The target is a class I SAM-dependent methyltransferase from Cyanophyceae.

Target sequence: MATTIFTPDPTLFQGAAWYYARYRSRYPQALFDLLADLFNLDSAERLLDLGCGAGLVAIPFSNQFAEVVAIDPDAEMLQEAQAEAKTLGINHIRWIQDRAESISPELGQFRLATFGRSFHWMQRELVLEKLSPLLSEGGGIAILKTGDDPWNSSLP

Starting minibinder: MSEDEDIKVEEIEDLYVIKYKGKSEKLAKKLFLRLVDELEDADIFVASFGGKVIIVVFPDEDPEKYIEEFEEVIEEVEEEEEEEE

Modelled complex:
């Protein structure tokens, strides 16, 4: 059955905001290359994706990391993400149902932590305080606002 | 064009990338949170706190507006830090 996955179908452009959000969540390779250079990513480090949703960052970014830990409070979003990762043969992402405010040292160390638009809903200062000791030397954070967007009513 | 050693601007594909290298890790964290709050049209915010680097990525629809906004936020934060120091 042909799908809308690969082709610019006119029905995909209905609700233009939905299309742009989904299309922009497939971030250009140049962005990943920039992050890889900035953080010296060599596929040996770990990524922490907070508020991961359906995996729009964790999944495409996973090939740059030895392990990904992806956290979201929404079980249905995680089920969708796990199904997509399985379809793609990706098996080094650990999916955790939890809030970002509940992260703890048991998770280990990460070179990069990513957030989507859900960052503005989090207790940002508390999350950053808890996250800081989990970042390895030279680590940092990225907020990717074109990922999961619960405020845009034209998104699915 | 970037004239300031601390600020560099690049166009990568259809995105504008403003890179800022700051003076301290504390300044980079303060600036990062301020930029996230104030630059509503920016798509991506990245900070390497150990490297004291902040990167902001904008859509390519009016790069001069985004550059001006970025520079204003930096100036405000740097003035605040100088007054506290």
């Amino acid at each position: 059955m042909a799908t809308t996955i690969f082709t610019p179908d006119p029905t995909l452009f209905q609700g233009a905001a939905w299309y742009y959000a989904r299309y922009r969540s497939r971030y250009p390779q140049a962005l990943f290359d920039l992050l890889a250079d900035l953080f010296n990513l060599d596929s040996a480090e770990r990524l922490l994706d907070l508020g991961c949703g359906a995996g729009l960052v964790a999944i495409p970014f996973s090939n740059q990391f030895a392990e990904v830990v992806a956290i979201d409070p929404d079980a249905e979003m995680l089920q969708e993400a796990q199904a997509e990762a399985k379809t793609l043969g990706i098996n080094h992402i650990r999916w955790i149902q939890d809030r970002a405010e509940s992260i703890s040292p048991e998770l280990g160390q990460f070179r990069l932590a990513t957030f989507g638009r859900s960052f503005h809903w989090m207790q940002r200062e508390l999350v950053l305080e808890k996250l800081s000791p989990l970042l390895s030397e030279g680590g940092g954070i990225a907020i990717l606002k074109t990922g999961d967007d619960p405020w845009n009513s034209s998104l699915p | 064009m970037s004239e300031d050693e601390d600020i560099k601007v690049e166009e990568i594909e259809d995105l504008y990338v403003i890179k800022y290298k700051g003076k301290s890790e504390k300044l980079a964290k303060k600036l990062f949170l301020r930029l996230v709050d104030e630059l509503e049209d920016a798509d991506i915010f990245v900070a390497s706190f150990g490297g004291k680097v902040i990167i902001v990525v904008f859509p390519d629809e009016d790069p001069e507006k985004y550059i001006e906004e970025f520079e204003e936020v930096i100036e405000e934060v740097e003035e605040e830090e100088e007054e506290e120091e």

All structures and changes in binding described here were computed, not measured.

The first candidate made the replacements E38H, D43N and A47I in the starting binder, the initial template. E38 had no lasting contact, while D43 and A47 formed backbone hydrogen bonds with target K145 and I141, respectively. Predicted affinity decreased. The binder shifted, I47 settled against target L35, F39 and A142, and N43 only grazed the target, so the lost bonds may have outweighed the new packing.

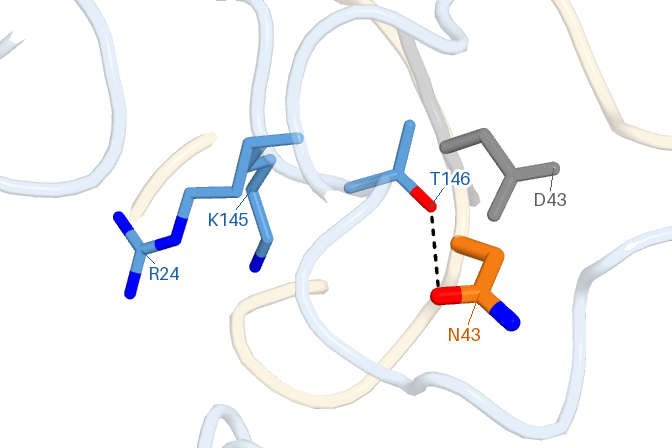
D43N is shown with the old side chain gray, the new one orange, and target R24, K145 and T146 blue. Throughout, dashed lines are the polar contacts of just the one model drawn; a bond that most other predictions lack is treated as absent in the text.

Next came F32N, D37Y, E40Q and G50M. In the binder's first helix, F32 lay against target I141 and I143, and D37 formed a salt bridge with target R124; the other two hardly made contact. The modelled interface deteriorated sharply. No reliable pose emerged, plausibly because a hydrophobic anchor and a charge pair disappeared together.

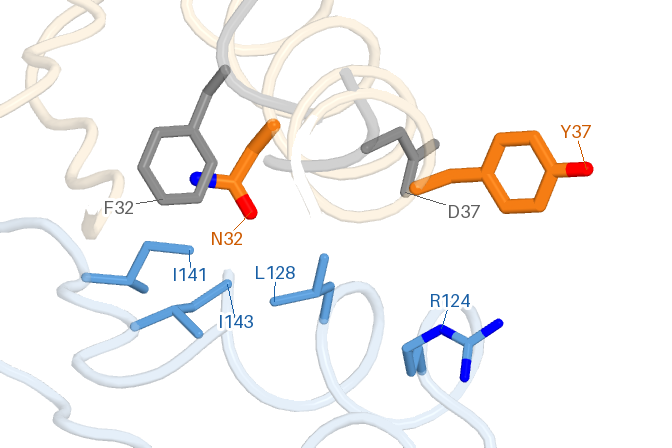
F32N and D37Y appear with target R124, L128, I141 and I143.

A47I, S48L and F49K rewrote part of the third strand, where A47 and F49 met target I141 and S48 touched target F39. The predicted effect was positive, and this became the template. In a shifted pose, L48 took over the backbone bond to target I141, I47 nestled against target L35, F39 and A142, and K49 bonded to the backbone of target L38. Since A47I also featured in the first candidate, its value may depend on its neighbours.

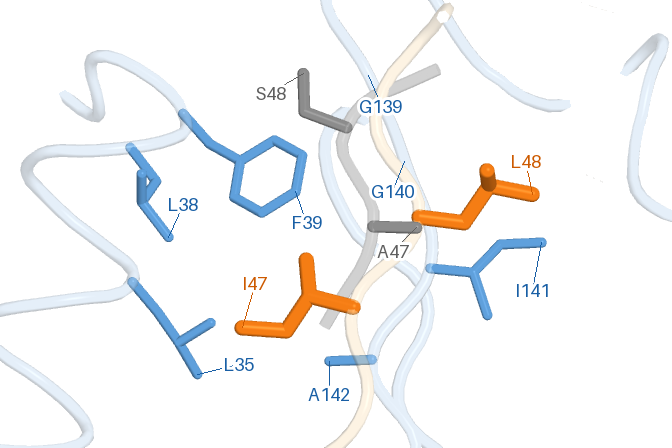
A47I and S48L are drawn with target L35, F39, I141 and A142.

The following candidate combined L15W, D43Y, F58Q and D60N. L15 touched target A30, loop residue D43 paired with target R117 and bonded to G147, and the others had no stable partners. It was expected to be a weaker binder. W15 reached target L31, but Y43 kept neither polar link, a likely cost.

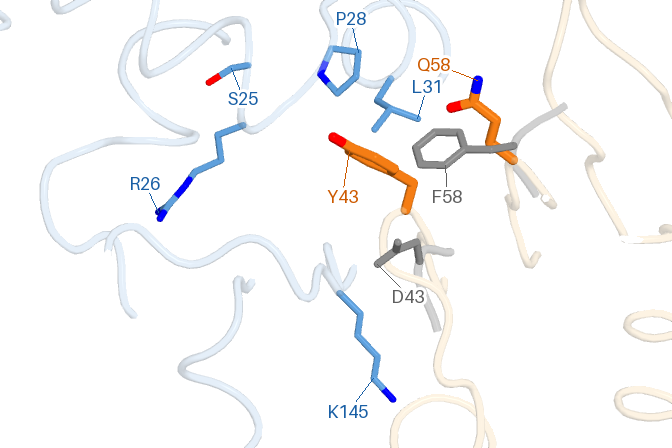
D43Y and F58Q appear near target P28 and K145, with the old binder overlaid on the new pose.

F32M, L39E and A42Y altered the ring against target I141 and I143, a helix residue bonded to target K145, and a loop residue at the contact's edge. The result was inferior by the score. M32 kept its partners and Y42 gained a backbone bond, but E39 lost contact and binder D41 approached target D148, possibly adding repulsion.

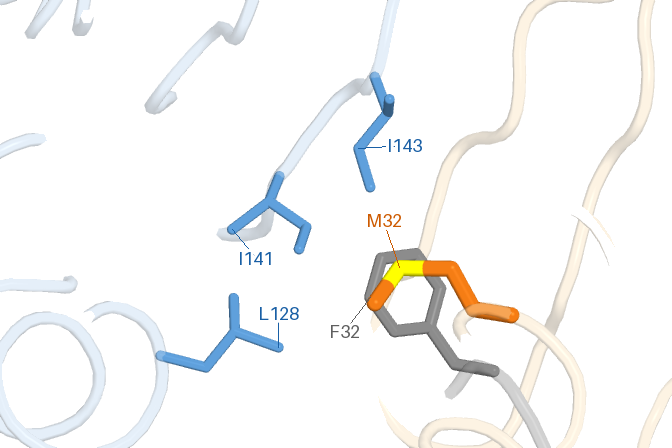
F32M is shown with target L128, I141 and I143.

Another candidate carried E13I, K29V, K49V and F58W. E13 touched target A30, K29 touched target L128, K49 engaged target L38 and F39, and F58 was unengaged. Predicted affinity decreased greatly. Although I13 and W58 found new partners, V29 lost contact and V49 could not supply lysine's side-chain hydrogen bond, losses that perhaps mattered more.

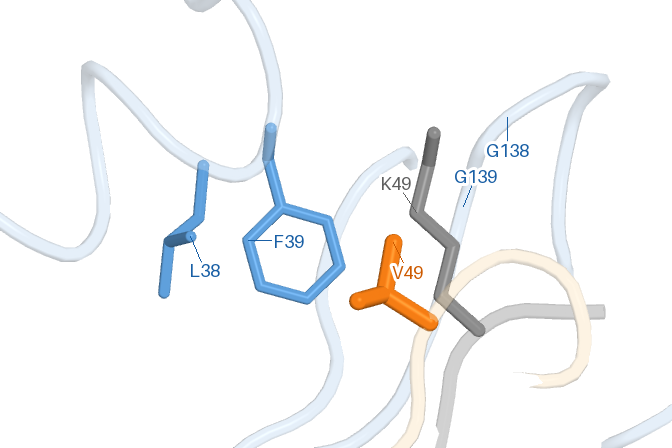
K49V appears with target L38, F39, G138 and G139.

L15K, F32W and L39N changed residues contacting target A30, the I141/I143 pair and K145, respectively. The predicted effect was strongly negative. W32 actually reached more of the hydrophobic surface and N39 kept its bond, while K15 drew back and binder D43 lost its bond to target G147. These contacts do not readily explain so large a drop.

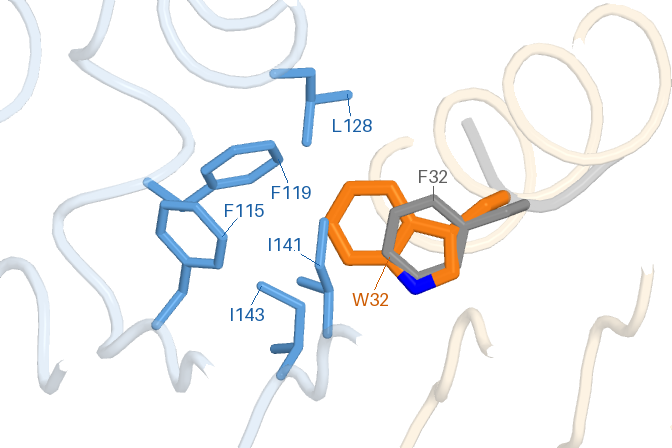
F32W is drawn among target F119, L128, I141 and I143.

D43N, I44A and F45N covered the entry to the third strand. D43 engaged target R117, T146 and G147, I44 made only glancing contact, and F45 rested against target Y27, L31, L144 and K145. The modelled interface improved, giving a new template. N43 kept the bond to target G147, while N45 and binder A42 each bonded to target K145. Small polar side chains may suit the available backbone of this target loop.

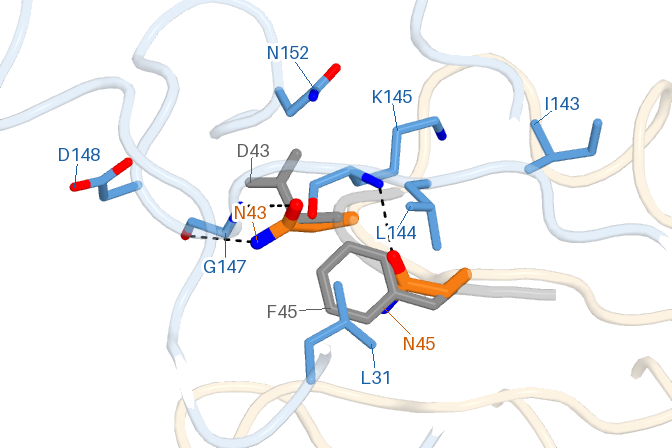
F45N and D43N appear with target L31, L144, K145 and G147.

Then came D37Q, N43H and V56L, at residues contacting target R124, G147 and L34, respectively. Predicted affinity decreased. L56 kept its partner and H43 moved its bond to target T146, but neutral Q37 could not form the salt bridge, a probable contributor.

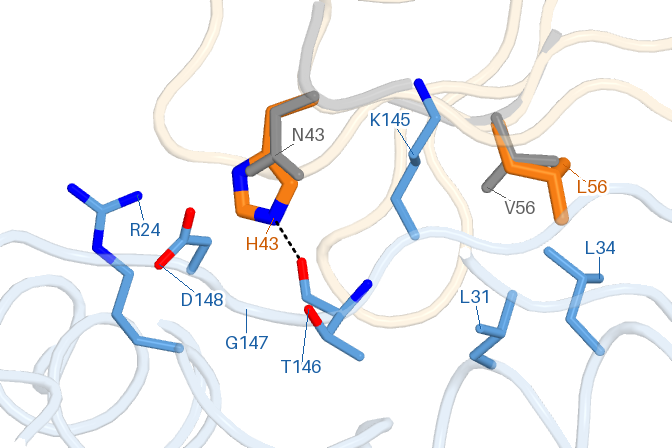
N43H and V56L appear with target L34, T146 and G147, with the old binder overlaid on the new pose.

E40T, V56W and F58S followed. E40 bonded to target H120 and K145, V56 touched target L34, and F58 now lay against target P28 and K145 through G147. This candidate was far inferior by the score. W56 spread along the target helix, apparently without compensating for the vanished contacts at binder position 58 and the lost bond to target H120.

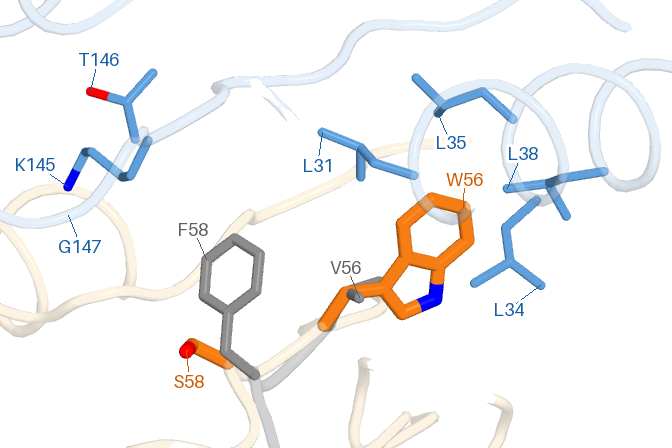
V56W and F58S are shown with target L34, L38, K145 and G147.

In the candidate with L39A, D41E and L48E, the original L39 bonded to target K145, D41 had no persistent partner, and L48 met target I141 through both backbone and side chain. The modelled interface deteriorated badly. E48 kept only the backbone bond, and binder positions 39, 40 and 43 lost bonds to the target loop. A carboxylate probably suits the isoleucine surface poorly, though it was not tested alone.

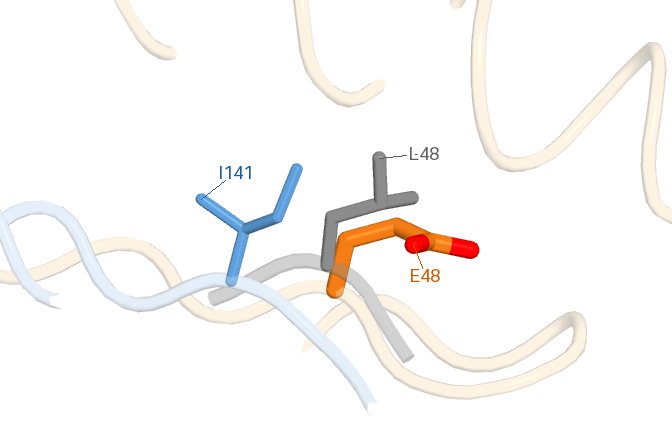
L48E is drawn beside target I141.

N45Y, I47L and K65A came next. N45 bonded to the backbone of target K145, I47 touched target L35, F39 and A142, and K65 had no regular contact. The predicted effect was negative. Y45 touched more residues but lacked the bond, and L47 no longer reached target F39, suggesting that precise fit mattered more than bulk.

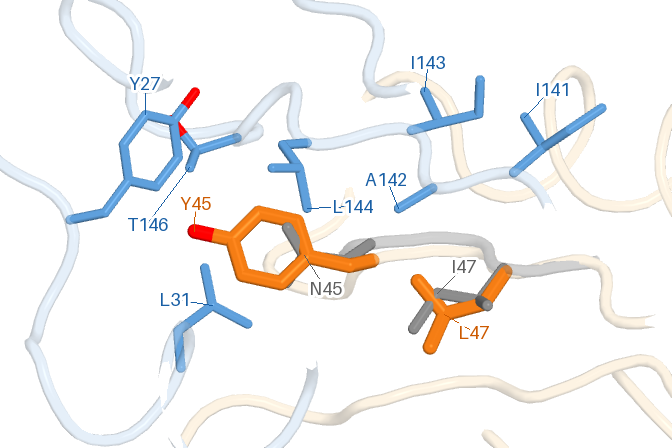
N45Y and I47L appear with target Y27, L31, A142 and L144.

L15H, I18L, E40Y and I54Y were tried together. L15 touched target A30 and L34, I18 was unengaged, E40 bonded to target H120 and K145, and I54 touched target L38. The candidate was expected to be a stronger binder and became the template. H15 and Y54 kept their partners, while Y40 lay against target R117 and H120 and bonded to R117. Tyrosine's combination of ring and hydroxyl may have helped.

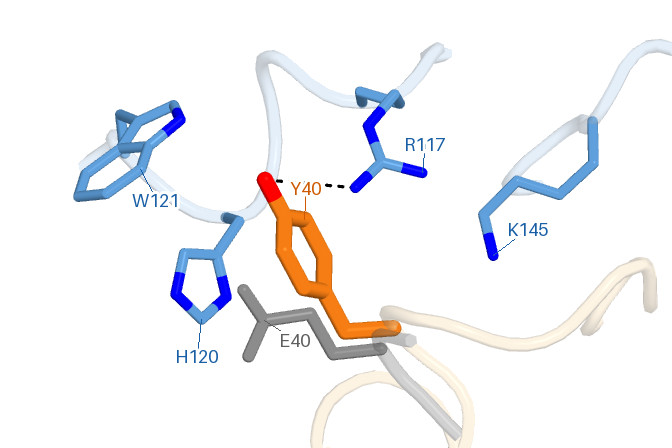
E40Y is shown with target R117, H120, W121 and K145.

H15Q, F32Y and K49I replaced the histidine beside target A30, the ring against target F119, L128, I141 and I143, and the lysine bonded to target L38. Predicted affinity decreased steeply. Q15 gained a bond, but I49 lost one, and Y32 no longer touched target F119 or L128. A hydroxyl may be unwelcome in that hydrophobic patch.

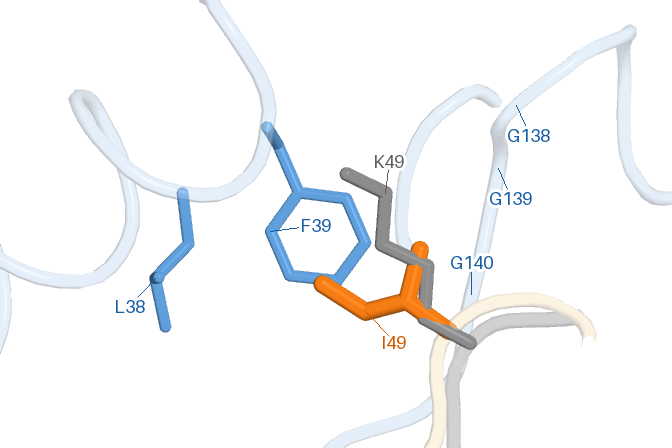
K49I appears with target L38, F39 and G138.

V17F, K29R and Y40V changed residues touching target L34, L128 and the R117/H120 pair, respectively. The modelled interface deteriorated. F17 kept its partner and R29 gained hydrogen bonds, but V40 gave up tyrosine's side-chain interactions with target R117, which may explain the decline.

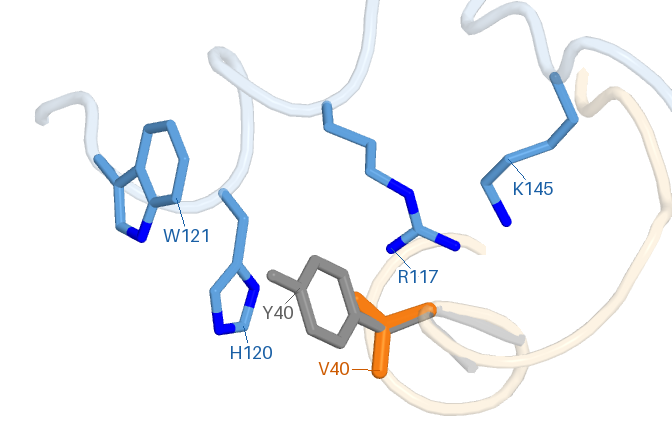
Y40V is drawn with target R117, H120, W121 and K145.

The best design, far superior to the start by the score, carried L15H, I18L, E40Y, D43N, I44A, F45N, A47I, S48L, F49K and I54Y.

Its sequence: MSEDEDIKVEEIEDHYVLKYKGKSEKLAKKLFLRLVDELYDANANVILKGGKVYIVVFPDEDPEKYIEEFEEVIEEVEEEEEEEE

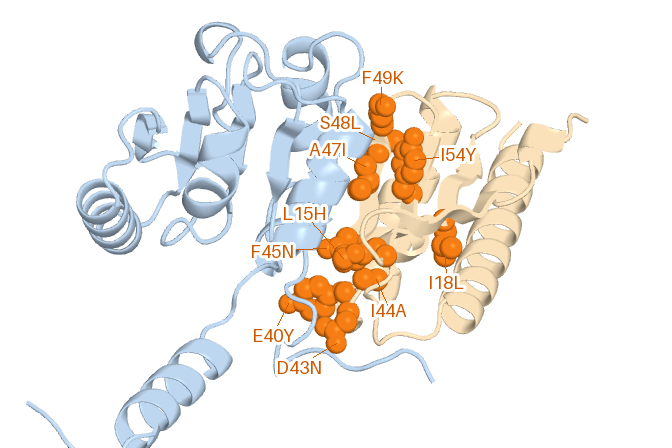
The final complex shows the target in pale blue, the binder in pale orange and the changed side chains as orange spheres.

For this target, the predictions favored a binder strand paired with the backbone of target I141 and I143, with hydrophobic I47 and L48 followed by a hydrogen-bonding K49. On the binder's helix, they favored F32, L33 and V36 against the hydrophobic patch around target F119, and acidic D37 opposite target R124. They also favored small polar residues at binder positions 43 and 45, and aromatic ones at 40 and 58. Because replacements came in groups, individual lessons remain inferences, but the predictions argued against replacing binder F32, neutralizing D37, putting a charge at 48, or trading K49 for a purely hydrophobic side chain.